# Mutating a nanobody against a Curtobacterium immunity protein

The binder, a 120-residue nanobody, covers a helical surface where exposed leucines lie among charged and polar side chains. This surface belongs to the target, a contact-dependent growth inhibition system immunity protein from Curtobacterium.

Target sequence: MESSPPYPAFDSLMGGAFNQDWRDEWTSVDEVLSEAPADHPATRSALLSELLRIRETCSEADVVDLLESMGSGFRPEIDAHLNALGWVDRLVDRINALDATHE

Starting binder: EVQVVESGGGLVQPGGSLRLSCAASGFSPGMKILIMGWYRQAPGNQHERVAIIIFDGSTIYPDSVKGRFTISRDNAKNTGYLQMNSLKSEDTAVYYCAADLGFSITEKYWGQGTQVTVSS

Predicted starting complex, target first:
Amino acid sequence: MESSPPYPAFDSLMGGAFNQDWRDEWTSVDEVLSEAPADHPATRSALLSELLRIRETCSEADVVDLLESMGSGFRPEIDAHLNALGWVDRLVDRINALDATHE
Amino acid sequence: EVQVVESGGGLVQPGGSLRLSCAASGFSPGMKILIMGWYRQAPGNQHERVAIIIFDGSTIYPDSVKGRFTISRDNAKNTGYLQMNSLKSEDTAVYYCAADLGFSITEKYWGQGTQVTVSS
């Protein structure tokens, strides 16, 4: 069986930008999303590919476990009023919207 | 209107090969195919994912077909392919292509299905 592929871009977002102390640095989820994923087209593309793979292969529990393993301080149900898969879907739509307006 | 059309199904002997094609058309300007995938359904069963290809070329296969099926895509033609080798009777099903298209919101579009029958 092939091992699970890594999700480095998602890790960077959820463990980096949305780290355990993210509420001390940012006032809202939308503020983080305005800064973190917009920096580079290649970073957005890698994140989008990872999110699509997660959507196709992971259960709700799998995504909860991923967020925990990444050391994220983000809790989808509390911070975005979404379950974990719903958060993944929101991120996919957010990245698509950025790419549509960018060319 | 966006259309997804499968072709290439048919009758084949066990151990044989078959190549399915999936043509997507009718895109609005700016739409892109984010995922192309193949699914199958035998009578009385739910859809089973058999191959996914993402816009970056990465692929996902379940263990039941890994090593036997290969998905590919030709972005210039908006066409995906499923090469099916070493076919078994258990592969008999209606095969559906699906395309996830992104613009500002991602939507999935399904083909009508093509029958694959593996029998002596």

All structures and binding outcomes here are computed predictions, not measurements. Numbering is sequential along each chain. Mutations are always in the binder, and each trial builds on the baseline, the best design so far.

## Trial 1: D100→I/G102→S

In CDR3, D100 sits near the like charge of target E56, and G102 grazes target N96. Computationally, the mutant binds more favorably than the start and becomes the baseline. I100 makes little contact, the S102 backbone hydrogen-bonds to target N96, and binder I105 engages target R55 and D89. Relief of charge repulsion may contribute, though neither mutation is tested alone.

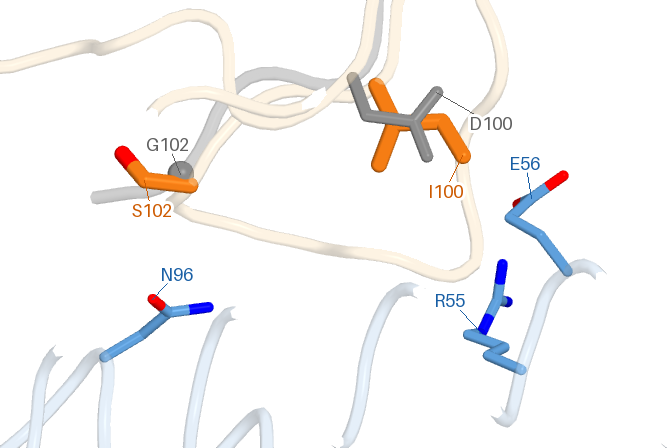
D100→I/G102→S with target R55, E56 and N96; old side chains are gray, new ones orange and target residues blue. The close-ups each come from a single predicted structure, whose polar contacts are dashed; the text follows the consensus of the predictions, so the two can differ.

## Trial 2: L101→F/S102→R

L101 has no stable target contact, while S102 bonds to target N96 through its backbone. Upon mutation, the complex is predicted to form about as readily, so the baseline stays. F101 finds no partner, and R102 adds salt bridges to target D99 and E103. These may only repay the cost of desolvating and ordering arginine.

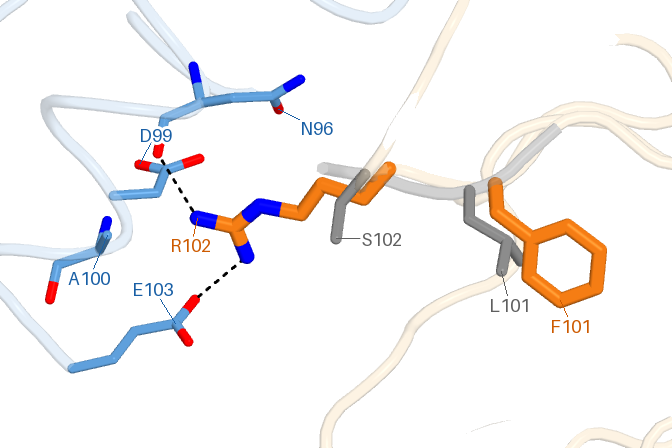
L101→F/S102→R with target N96, D99, A100 and E103.

## Trial 3: I35→N/S102→T

I35, in CDR1, rests against target L52 and E56; S102 bonds to target N96. Relative to the baseline, the pair makes a poorer predicted binder. N35 hydrogen-bonds to target E56 but leaves target L52, and T102 loses the backbone bond. Either loss could outweigh the new polar contact.

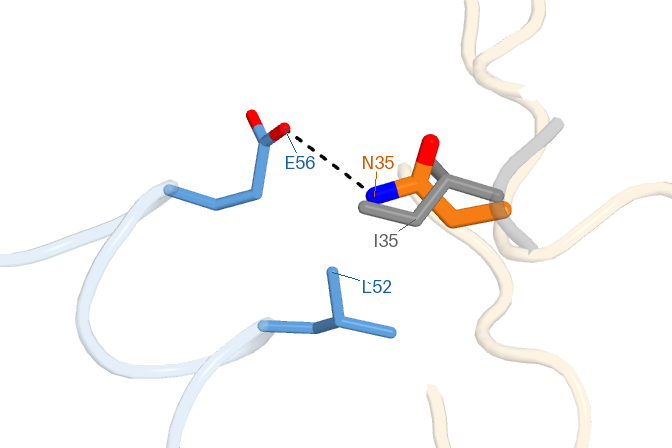
I35→N with target L52 and E56.

## Trial 4: I60→K/I105→D

I60, in CDR2, lies against target R53 and T57. I105 covers target R55, D89 and V92, with a backbone hydrogen bond to that arginine. The mutant greatly underperforms the baseline in the prediction and has no reliable placement. Repulsion is plausible, with lysine near target R53 and aspartate near target D89.

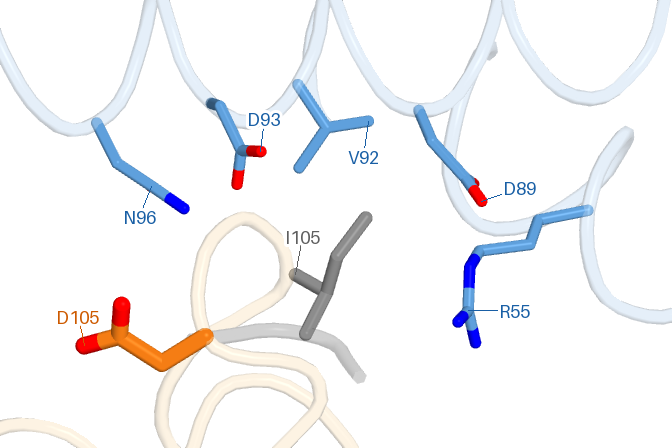
I105→D on the baseline's pose, with target R55, D89 and V92.

## Trial 5: S104→N/T106→Q

In CDR3, S104 has no lasting target contact and T106 only brushes target R55. Computationally, this variant binds more favorably and becomes the baseline. N104 remains unengaged, Q106 hydrogen-bonds to target D89, and binder R49 regains a salt bridge to target E56 lost in trial 1. Glutamine's longer reach may help, although the two mutations are not separated.

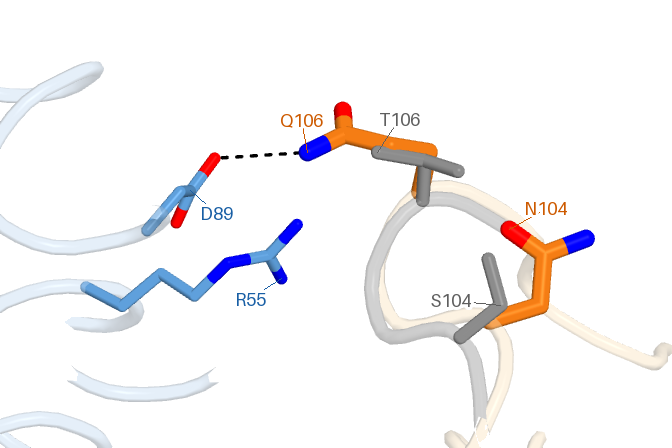
S104→N/T106→Q with target R55 and D89.

## Trial 6: S102→G/I105→V

S102 bonds to target N96, and I105 covers target R55, D89 and V92. With both shortened, the modelled complex forms less readily. Both positions keep their contacts, but binder Q106 loses its bond to target D89. A more flexible, less well filled loop may be responsible.

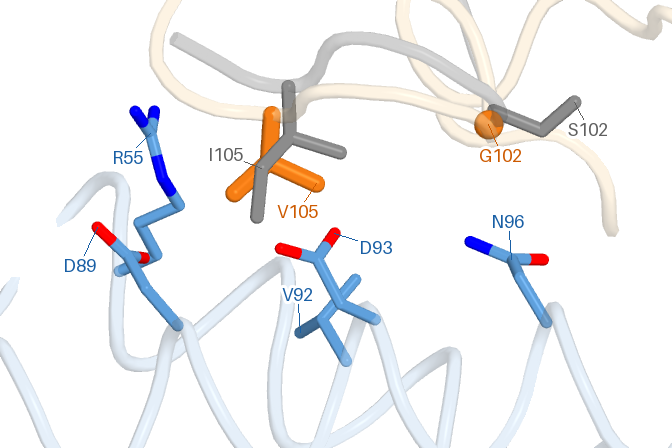
S102→G/I105→V with target R55, D89, V92 and N96.

## Trial 7: L34→S/I60→K

L34, in CDR1, touches target L52, and I60 meets target R53 and T57. Relative to the baseline, these mutations make a far poorer predicted binder. No dependable bound structure emerges. Replacing two hydrophobic contact residues with polar or charged ones is a likely cause.

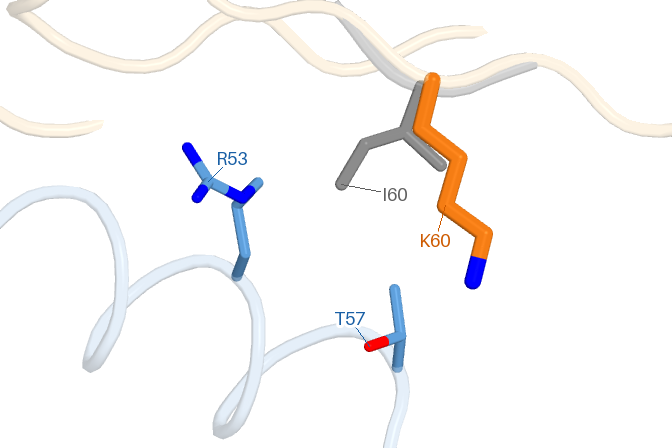
I60→K on the baseline's pose, with target R53 and T57.

## Trial 8: D56→K/I105→N

D56, in CDR2, hydrogen-bonds to target S49; I105 sits against target R55, D89 and V92. The mutant is predicted to fall far short of the baseline. Its position on the target is uncertain, but the charge reversal and the loss of a nonpolar side chain could each hurt.

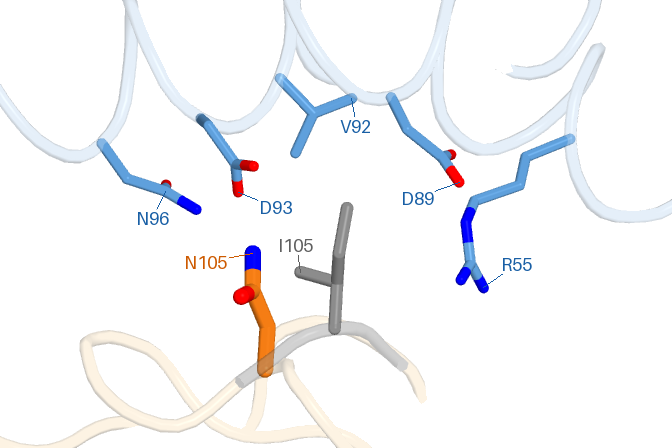
I105→N on the baseline's pose, with target R55, D89 and V92.

## Trial 9: F55→Y/I60→G

F55, in CDR2, spans target S45, L48, S49 and L52, while I60 meets target R53 and T57. Computationally, the variant binds much less favorably than the baseline. Y55 retains only target L52, and G60 holds no contact. The added hydroxyl may displace the ring, while glycine has no side chain to pack.

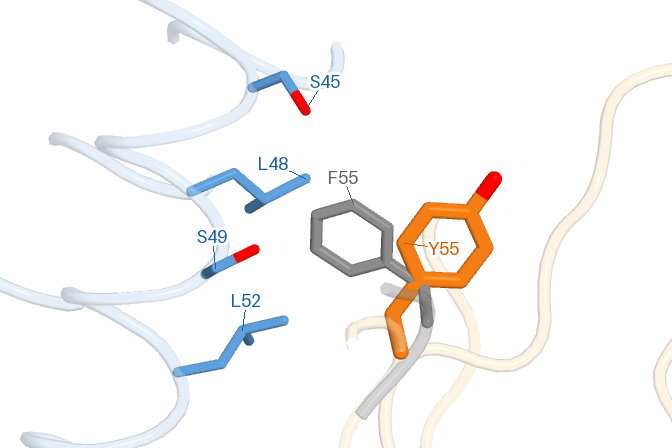
F55→Y with target S45, L48, S49 and L52.

## Trial 10: L34→H/I60→L

L34 contacts target L52; I60 contacts target R53 and T57. Upon mutation, the complex is expected to form far less readily. H34 keeps its contact and adds a hydrogen bond to target N96, but L60 loses target T57, and binder I54 and F55 each shed some packing. Side-chain shape may matter as much as hydrophobicity here.

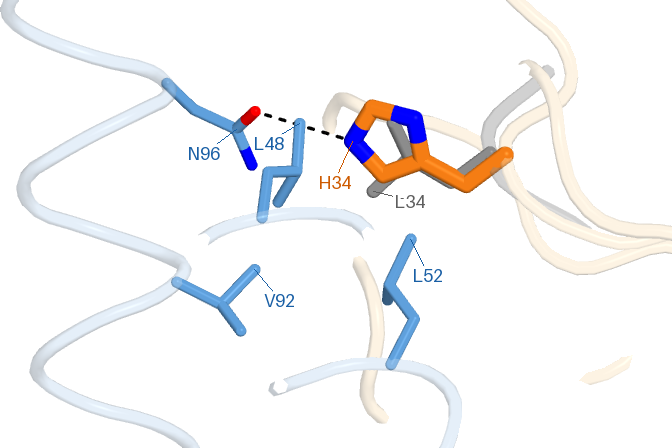
L34→H with target L48, L52, V92 and N96.

## Trial 11: I100→Y/I105→T

I100 skims target R55 and E56, while I105 lies on target R55, D89 and V92. Against the baseline, the pair makes a much weaker predicted binder. Y100 reaches target L52, R55 and V92, but T105 only grazes target D93, and binder S102 and Q106 lose their hydrogen bonds. The bulky ring and smaller threonine may together unseat CDR3.

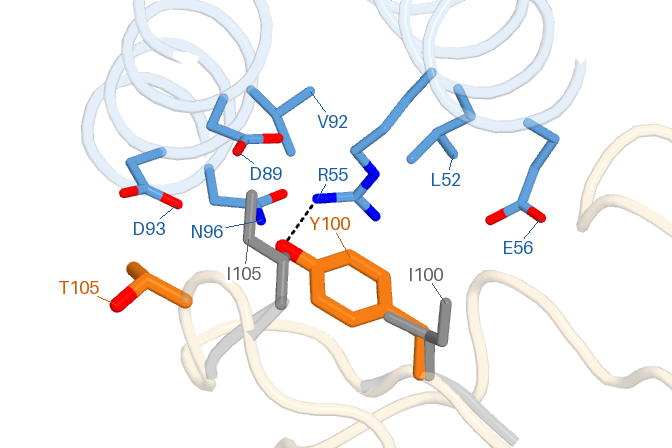
I100→Y/I105→T with target L52, R55, D89, V92 and D93.

## Trial 12: D56→E/S102→Y

D56 bonds to target S49, and S102 to target N96. The modelled mutant underperforms the baseline by a wide margin. Both bonds survive and both residues add packing, while binder F55 slips off target S45. These small changes do not explain so large a drop.

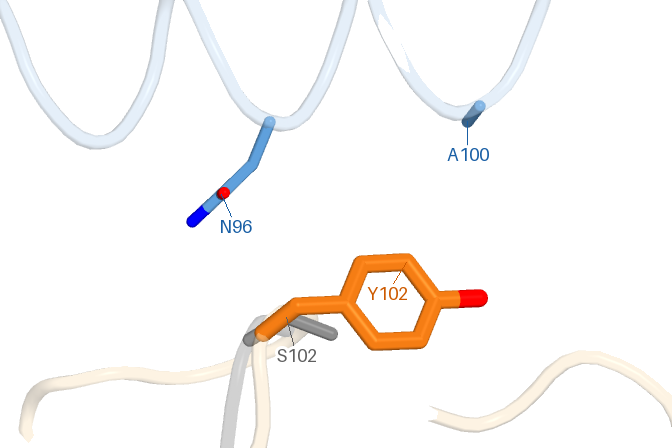
S102→Y with target N96 and A100.

## Trial 13: N104→S/E107→P

Neither CDR3 residue has a steady partner on the target. Computationally, the mutant binds far less favorably than the baseline. The new residues also stay unengaged, and binder K108 gains a salt bridge to target E56. Contacts do not account for the result; proline may distort the loop.

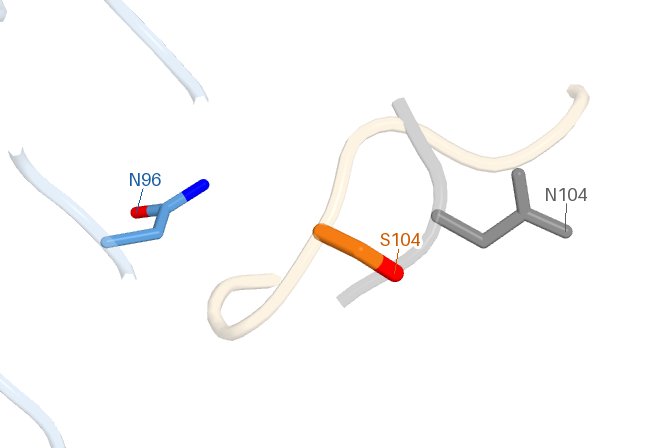
N104→S with target N96.

## Trial 14: F55→W/D56→Y

F55 covers target S45, L48, S49 and L52, and D56 bonds to target S49. With both enlarged, the complex is predicted to form much less readily. The binder cannot be placed with confidence, perhaps because adjacent large rings crowd the target helix.

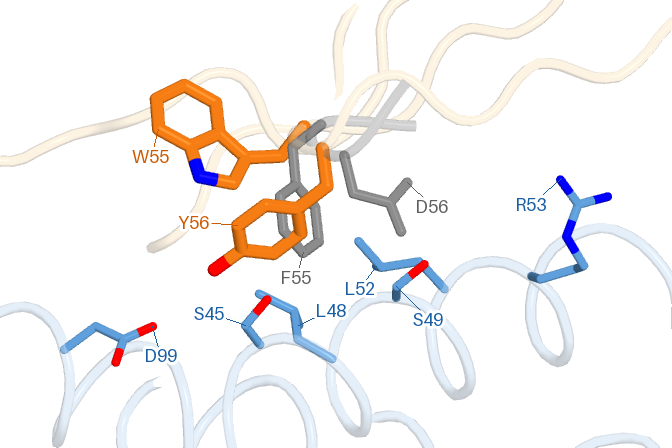
F55→W/D56→Y with target S45, L48, S49, L52 and R53.

## Trial 15: I52→L/D56→A

In CDR2, I52 lightly touches target E56 and D56 bonds to target S49. Relative to the baseline, the result is a far poorer predicted binder. L52 packs against target E56, but A56 cannot make the side-chain bond, and binder I60, S102 and I105 lose contacts. The whole binder may sit differently.

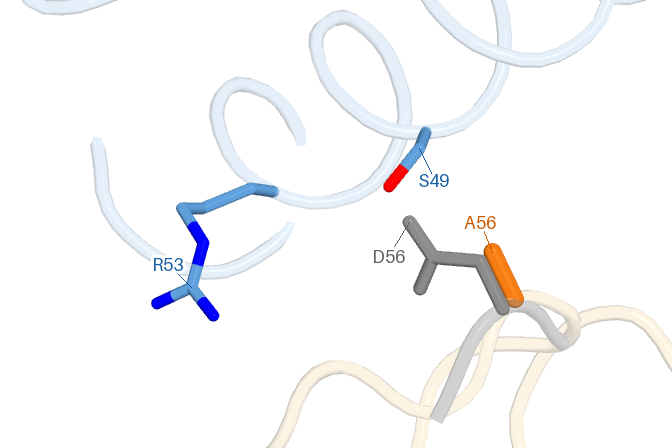
D56→A with target S49 and R53.

## Trial 16: L34→V/I52→L

L34 leans on target L52, and I52 brushes target E56. The mutant is predicted to trail the baseline badly. Both new residues pack against those partners, while target E56 swaps its salt bridge from binder R49 to binder K108. The mutation shared with trial 15, I52→L, is suspect but never isolated.

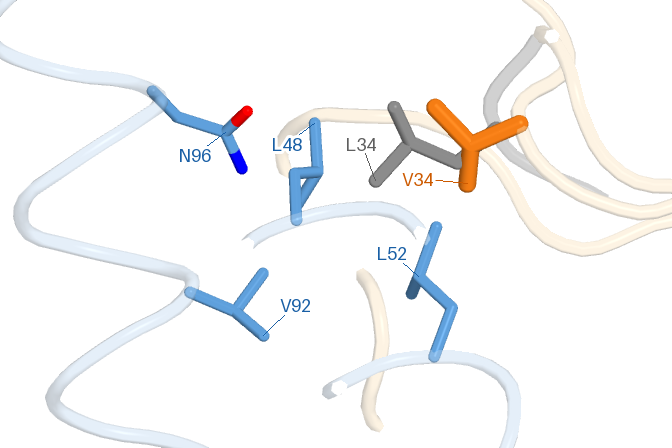
L34→V with target L48, L52, V92 and N96.

## Trial 17: M31→S/I35→T

In CDR1, M31 has no persistent target contact, and I35 touches target L52 and E56. Computationally, this variant binds more favorably and becomes the baseline. S31 stays unengaged. T35 keeps target L52 but releases target E56, which gains a hydrogen bond from binder Y39 and packing from binder R49 and I52. Threonine may make room around the glutamate while preserving the leucine contact that asparagine loses, though M31→S could also contribute.

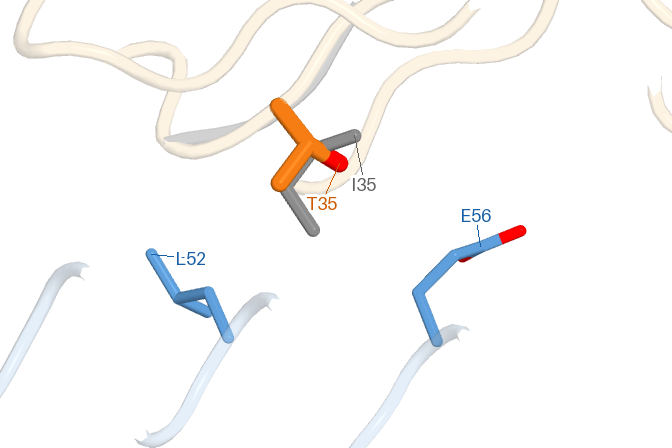
I35→T with target L52 and E56.

## The final design and what the target wants

The best design carries M31→S/I35→T/D100→I/G102→S/S104→N/T106→Q and is predicted to bind far better than the start.

Final binder: EVQVVESGGGLVQPGGSLRLSCAASGFSPGSKILTMGWYRQAPGNQHERVAIIIFDGSTIYPDSVKGRFTISRDNAKNTGYLQMNSLKSEDTAVYYCAAILSFNIQEKYWGQGTQVTVSS

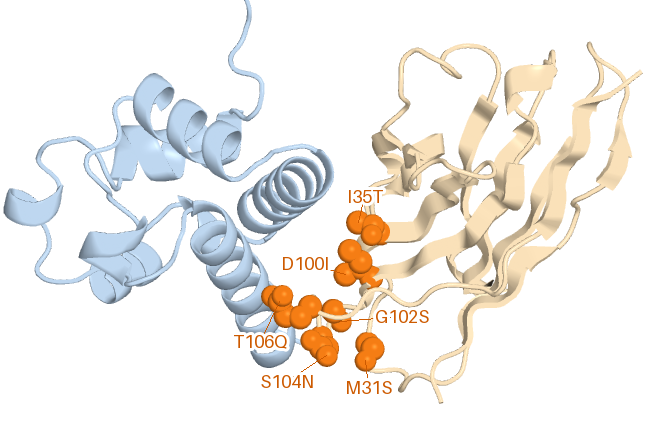
The final complex, with the target pale blue, the binder pale orange and side chains that differ from the start as orange spheres.

The predictions favor closely fitted nonpolar packing: binder L34, T35, I54 and F55 around target L52, binder I60 against target R53 and T57, and binder I105 across target R55, D89 and V92.

Around this packing, they favor polar partners: binder D56 for target S49, framework Y39 and R49 for target E56, binder Q106 for target D89, and the backbone of binder S102 for target N96. Near target E56, an uncharged aliphatic side chain appears to suit binder position 100.

Because mutations come in pairs, single-site lessons remain inferences. The predictions disfavor charged or smaller residues at binder positions 60 and 105, larger rings at 55, replacements for L34 or D56, and proline at 107. Even isoleucine-to-leucine swaps at binder positions 52 and 60 accompany large predicted losses, and extra salt bridges alone do not ensure a gain.